Q: What is the target, and where is its site?

A: It is a KTSC domain-containing protein from Bacteroidota, possibly just one domain. The site lies mostly on beta strands, including the one that ends the chain.

Q: The target sequence is: MPSSVVLRINYHLELKALTVTFISGEIYLYENVPEKIYKEFKASVSKGNYLNRKIKKCYRAKKVL

The starting binder, a nanobody, is: QVKLEESGGGSVQTGGSLRLTCAASGRTSSLVASGWFRQAPGKEREFVSGILWHVGRTGYADSVKGRFTISRDNAKNTVDLQMNSLKPEDTAIYYCAAMNNFETVSRPEKYAYWGQGTQVTVSS

Modelled complex:
Amino acid sequence: MPSSVVLRINYHLELKALTVTFISGEIYLYENVPEKIYKEFKASVSKGNYLNRKIKKCYRAKKVL
Amino acid sequence: QVKLEESGGGSVQTGGSLRLTCAASGRTSSLVASGWFRQAPGKEREFVSGILWHVGRTGYADSVKGRFTISRDNAKNTVDLQMNSLKPEDTAIYYCAAMNNFETVSRPEKYAYWGQGTQVTVSS
Repeated sequence: MPSSVVLRINYHLELKALTVTFISGEIYLYENVPEKIYKEFKASVSKGNYLNRKIKKCYRAKKVL
Repeated sequence: QVKLEESGGGSVQTGGSLRLTCAASGRTSSLVASGWFRQAPGKEREFVSGILWHVGRTGYADSVKGRFTISRDNAKNTVDLQMNSLKPEDTAIYYCAAMNNFETVSRPEKYAYWGQGTQVTVSS
């Protein structure tokens, strides 16, 4: 799944669902993401780099929108 | 089981507005997304708009962007579709649908639950 520029990230704690919105308007959802990982992602300097190195390697994506 | 009930359909002149509501009842705790679809006579059912319930993200078909707004009320288990600047080509039966597993919201075959549909008619 190639990534474009990350526009927004959102997280739902009870569902452990992370959504990543790209500048294209596409939204990908990652399931079973611990809150710690979301917080590290939110704090990262480069959202694209963190997404590629950590999120994509550890969690499956579904294009939801 | 989940039951979906649409309301708010009717007739309106070009340029008018309508608001559709989809009320969900039953075992709604498993729902993760809702969508609105429409079907005109002789055409296939097409995606109109979708919303991820708990994360609040929305999507729209290109033909309705800027005119329609989807919203939700998690406490009431309702999803609304505000339709403004209506055109004759918006005439269709509008269906609400809901899914219990995260999937692409624009794909009707991914939805587990469907309402009965409500007619929207836009006259010239």

How should I read the results?

A: Every structure and outcome here is computed rather than measured. Numbering is sequential along each chain, not by an antibody scheme. Each candidate adds binder mutations to the template, the best design so far. Initially that is the starting nanobody, which the prediction cannot place reliably on the target.

Q: Is binding gained or reduced with G59L/F102D/E103D?

A: Reduced, by prediction. This enlarges CDR2 position 59 and puts adjacent aspartates in CDR3, sacrificing an aromatic ring. The binding mode stays uncertain, so contacts cannot explain the decline.

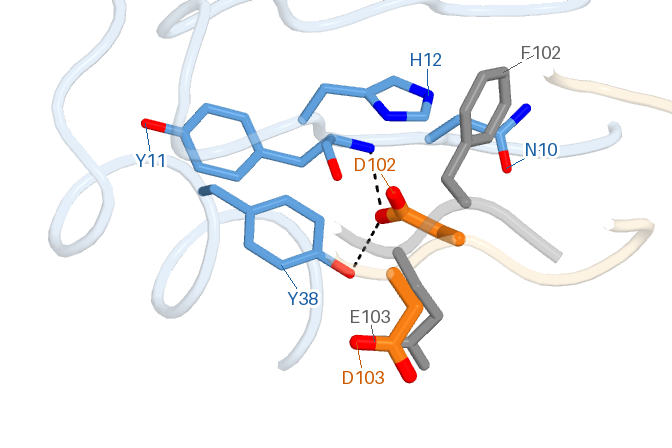
F102D/E103D near target N10, Y11, H12 and Y38, with the old binder overlaid on the new pose; old side chains are gray, new ones orange and target residues blue. Here and below, any dashes link polar atoms that lie close in one sampled model; the text counts only contacts that most of the models share.

Q: Is this binder improved by H54L/T104Y?

A: It appears not; predicted binding hardly changes. CDR2 gains an aliphatic side chain and CDR3 an aromatic one, but there is still no dependable placement.

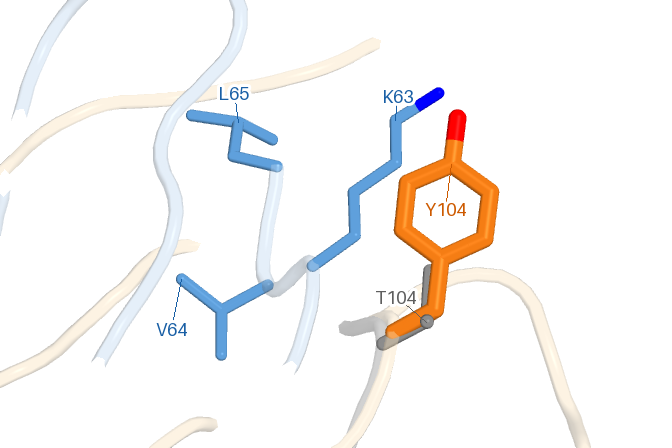
T104Y with target K63, V64 and L65.

Q: Does H54N/E103T bring about stronger binding than the template's?

A: No, predicted binding weakens. Both replacements are smaller, neutral and polar, and CDR3 loses a negative charge. With the pose unresolved, the cause is unclear.

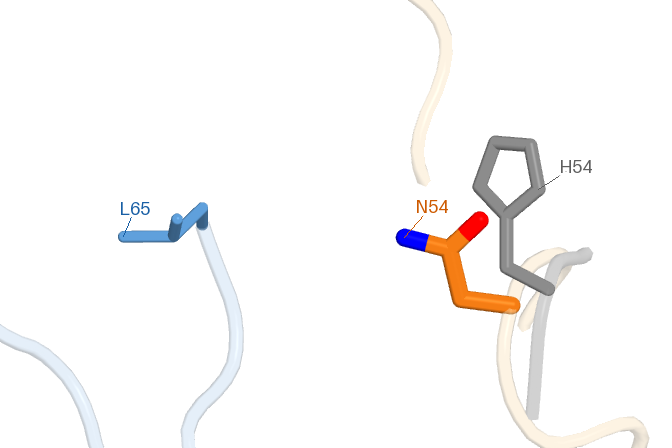
H54N near target L65, with the old binder overlaid on the new pose.

Q: Is binding gained or reduced with V55I/E103S?

A: Gained, in the prediction, and a credible pose emerges. In CDR2, I55 rests against target N10, T19 and I27, while S103 in CDR3 only grazes target K63 and V64. Isoleucine's extra carbon may help it reach the strand surface, and serine may fit where glutamate does not, but their effects cannot be separated. This candidate becomes the template.

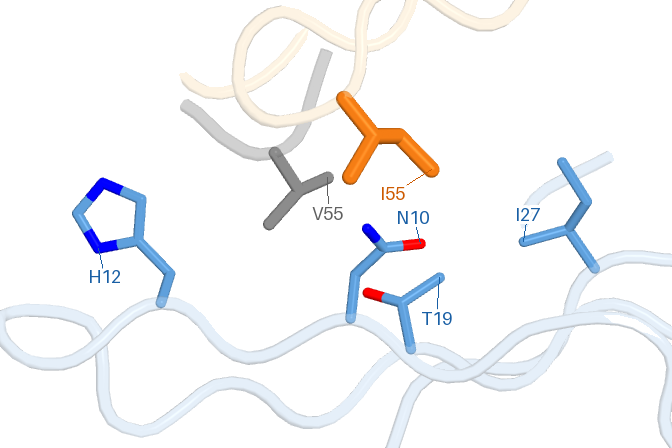
V55I with target N10, H12, T19 and I27.

Q: Is this binder improved by R57W/S103I?

A: It appears not; predicted binding worsens sharply. The template's R57, in CDR2, hydrogen-bonds to target T21 and lies against target I27, though close to the like charge of target R8. Tryptophan removes that charge but adds a rigid ring, and isoleucine adds bulk at 103. The pose becomes unreliable, perhaps through crowding at either position.

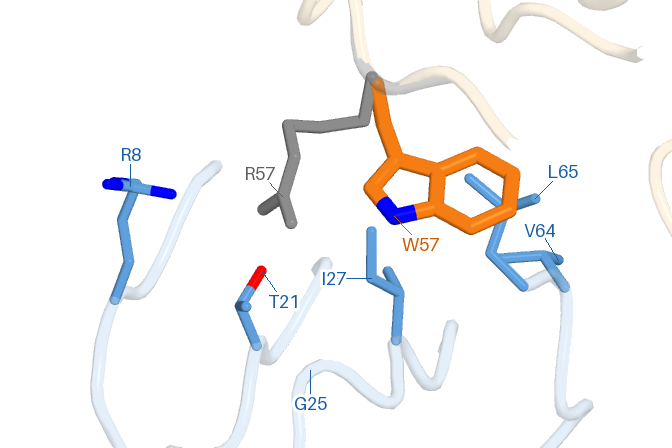
R57W overlaid on the earlier design's pose, with target R8, T21, I27 and L65.

Q: Does R57V/G59H bring about stronger binding than the template's?

A: No; predicted binding roughly matches it. V57 gives up the bond to target T21, escapes target R8, and sits against target I27 and L65. H59 leans on target L65, which glycine only brushes. Binder I55 picks up target H12 and L15, while binder L52 loses target I27 and L65, and binder H54 loses target H12. Gains and losses may cancel.

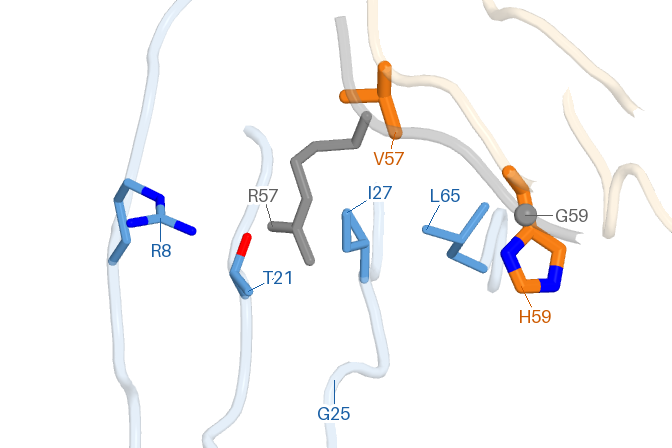
R57V/G59H with target R8, T21, I27 and L65.

Q: Is binding gained or reduced with R57V/T58I?

A: Gained, by a large predicted margin. V57 again replaces a charge near target R8 with hydrophobic contact to target I27 and L65, and the same shifts occur at binder 52, 54 and 55. I58, like the threonine before it, only skims target L65. Since the previous candidate shares R57V, the partner mutation seems to matter, although the contacts do not show why. This is the new template.

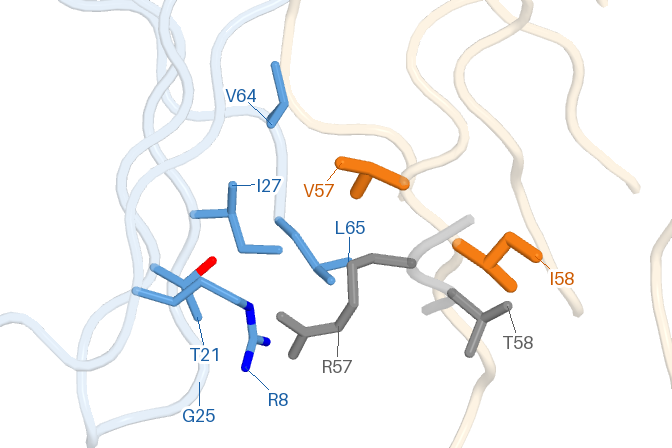
R57V/T58I with target R8, T21, I27 and L65.

Q: Is this binder improved by W53P/G59H/F102W?

A: It appears so; predicted binding strengthens. Where binder F102 meets only target L29, W102 spreads across target L15, L29, E31, K62 and V64. Its broad ring suits both hydrophobic side chains and the carbon stems of charged ones. H59 settles against target L65, and position 53 has no lasting target contact either way. Binder I55 trades target L15 for T19, and binder V57 leaves target L65. Tryptophan is a plausible contributor, but is not tested alone. All three mutations join the template.

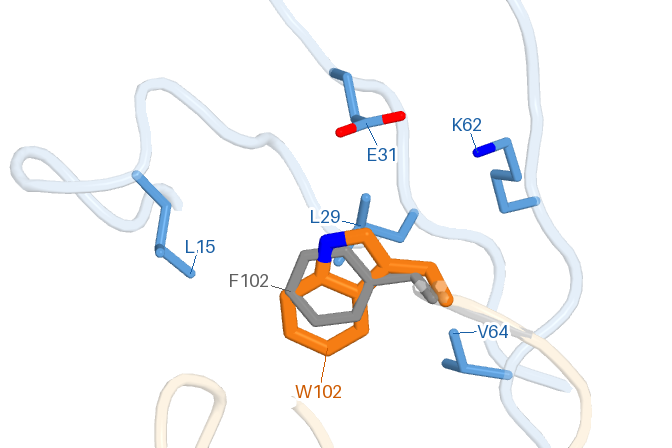
F102W with target L15, L29, E31, K62 and V64.

Q: Does H54V/V57I bring about stronger binding than the template's?

A: No, modelled binding weakens. V54 presses against target L15, whereas histidine only grazes target H12 and L15, and I57 meets target I27 just as valine does. The contacts do not account for the loss, so added hydrophobic contact is no guarantee of improvement.

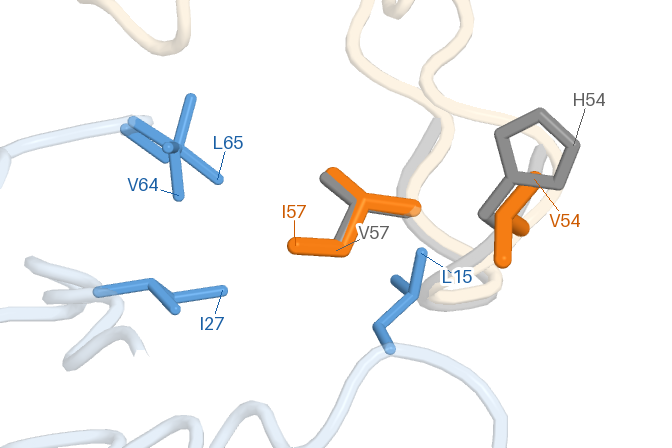
H54V/V57I with target L15, I27, V64 and L65.

Q: Is binding gained or reduced with L52I/S103T/V105N?

A: Greatly reduced, by prediction, and the placement becomes uncertain. In the template, L52 of CDR2 rests on target V64, and V105 of CDR3 forms a backbone hydrogen bond with that same residue. Isoleucine and threonine add branching near the backbone, while asparagine favors strands less than valine does. Any of these could disturb the fit around the target's last strand.

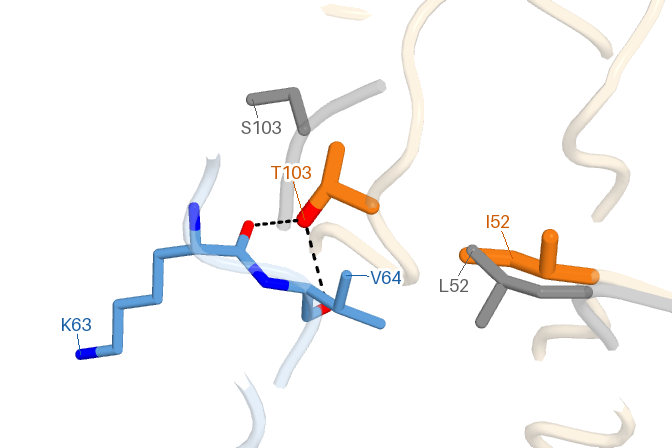
L52I/S103T with target K63 and V64.

Q: Is this binder improved by L52F/S103K/V105M?

A: It appears not; predicted binding worsens. F52 still meets target V64, and K103 makes only glancing contact with target K63 and V64. M105 keeps the backbone bond and adds contact with target L65. No lost contact explains the result, though lysine may be unwelcome beside the positive target K63.

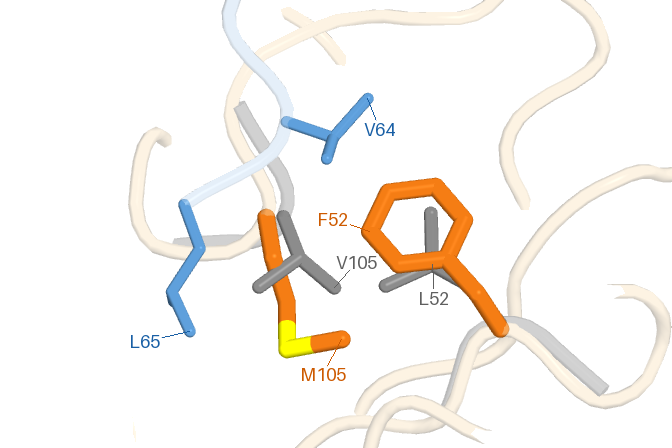
L52F/V105M with target V64 and L65.

Q: Does I55W/V105T bring about stronger binding than the template's?

A: No, computed binding weakens greatly, and no trustworthy pose remains. The template's I55 nestles among target H12, T19 and L29, where tryptophan may be too large. Threonine keeps valine's shape at 105 but adds polarity, so it could share responsibility.

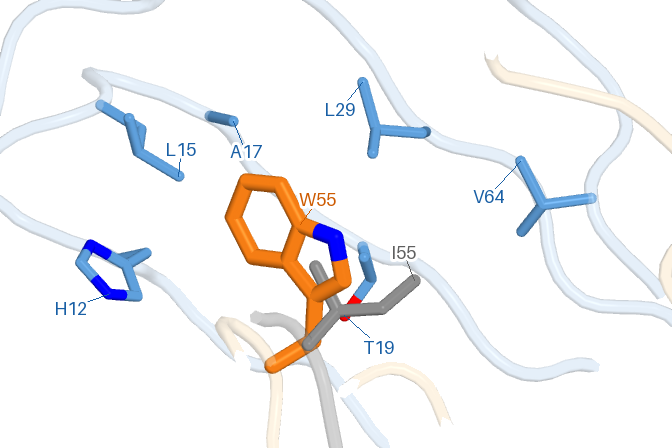
I55W with target H12, L15, T19, L29 and V64.

Q: Is binding gained or reduced with I55T/T104V?

A: Reduced, with a large predicted drop. The smaller, polar T55 keeps target H12 but loses T19 and L29. V104 retains the backbone-to-backbone bond with target K63 and lies against that residue, but lacks the hydroxyl for threonine's additional bond to its backbone. Both losses could matter.

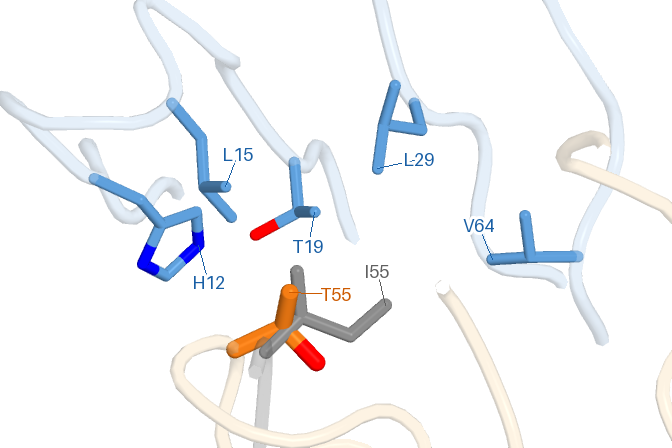
I55T with target H12, L15, T19, L29 and V64.

Q: Is this binder improved by S103P/T104N?

A: It appears not; modelled binding worsens. P103 brushes target K63 and V64 as serine does, but constrains the loop. N104 keeps the backbone pairing with target K63 yet, despite being polar, loses threonine's extra bond. Binder N101 gains a hydrogen bond to target K62, while binder W102 loses target V64. The exchange seems unfavorable.

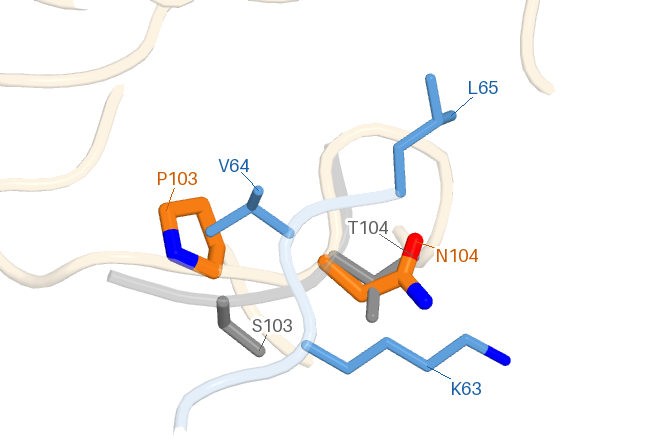
S103P/T104N with target K63, V64 and L65.

Q: Does I55V/S103T bring about stronger binding than the template's?

A: No, predicted binding weakens greatly. V55 holds target H12 and T19 but no longer reaches target L29, suggesting that isoleucine's extra carbon is useful. T103 has the same light contacts as serine. However, S103T also occurs in an earlier candidate with a large drop, so valine cannot take all the blame.

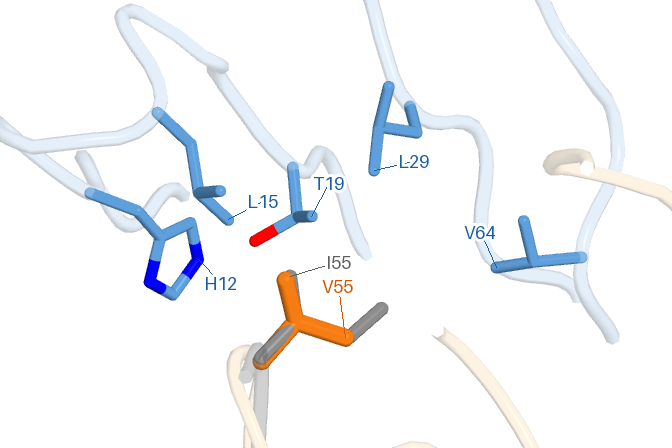
I55V with target H12, L15, T19, L29 and V64.

Q: Is binding gained or reduced with L52F/I55R/S103G?

A: Heavily reduced, in the prediction, with no reliable placement. Arginine brings a long, charged side chain to isoleucine's spot among target H12, T19 and L29, and glycine may loosen CDR3. An earlier candidate with L52F keeps its pose, which casts more suspicion on these other two mutations.

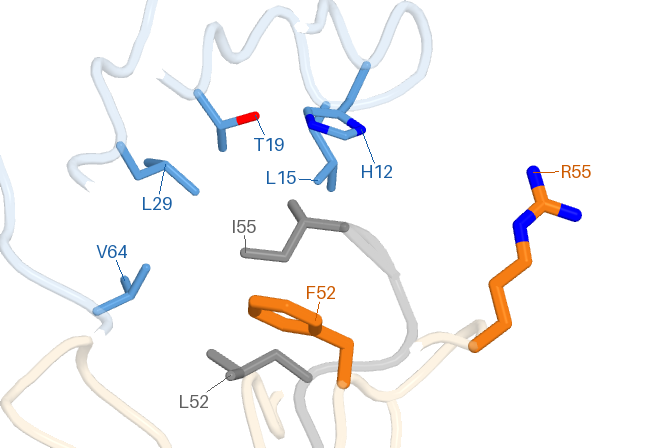
L52F/I55R overlaid on the earlier design's pose, with target H12, L15, T19, L29 and V64.

Q: Which design is best overall?

A: The template carrying W53P/V55I/R57V/T58I/G59H/F102W/E103S. It has a confidently modelled interface and far better predicted binding than the start.

Its sequence is: QVKLEESGGGSVQTGGSLRLTCAASGRTSSLVASGWFRQAPGKEREFVSGILPHIGVIHYADSVKGRFTISRDNAKNTVDLQMNSLKPEDTAIYYCAAMNNWSTVSRPEKYAYWGQGTQVTVSS

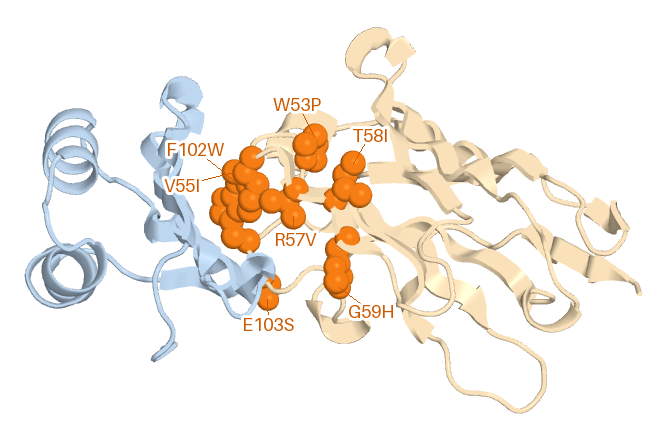
The final complex, with the target pale blue, the binder pale orange and side chains that differ from the start as orange spheres.

Q: What does this target want from a binder?

A: The predictions favor closely fitted, largely hydrophobic side chains alongside backbone pairing with the target's last strand. In CDR2, that means isoleucine at 55 against target H12, T19 and L29, leucine at 52 on target V64, valine at 57 on target I27, and histidine at 59 on target L65. I58 accompanies a large gain without an evident contact to explain it.

In CDR3, they favor a broad aromatic at 102, with tryptophan spanning target L15, L29, E31, K62 and V64. Binder T104 and V105 pair with the backbone of target K63 and V64, and threonine's hydroxyl appears to add a further bond. A small serine suits 103.

The predicted losses argue against shrinking, enlarging or charging I55, replacing S103, giving up T104's extra bond, or making 105 polar. Every candidate combines mutations, so these preferences remain inferences.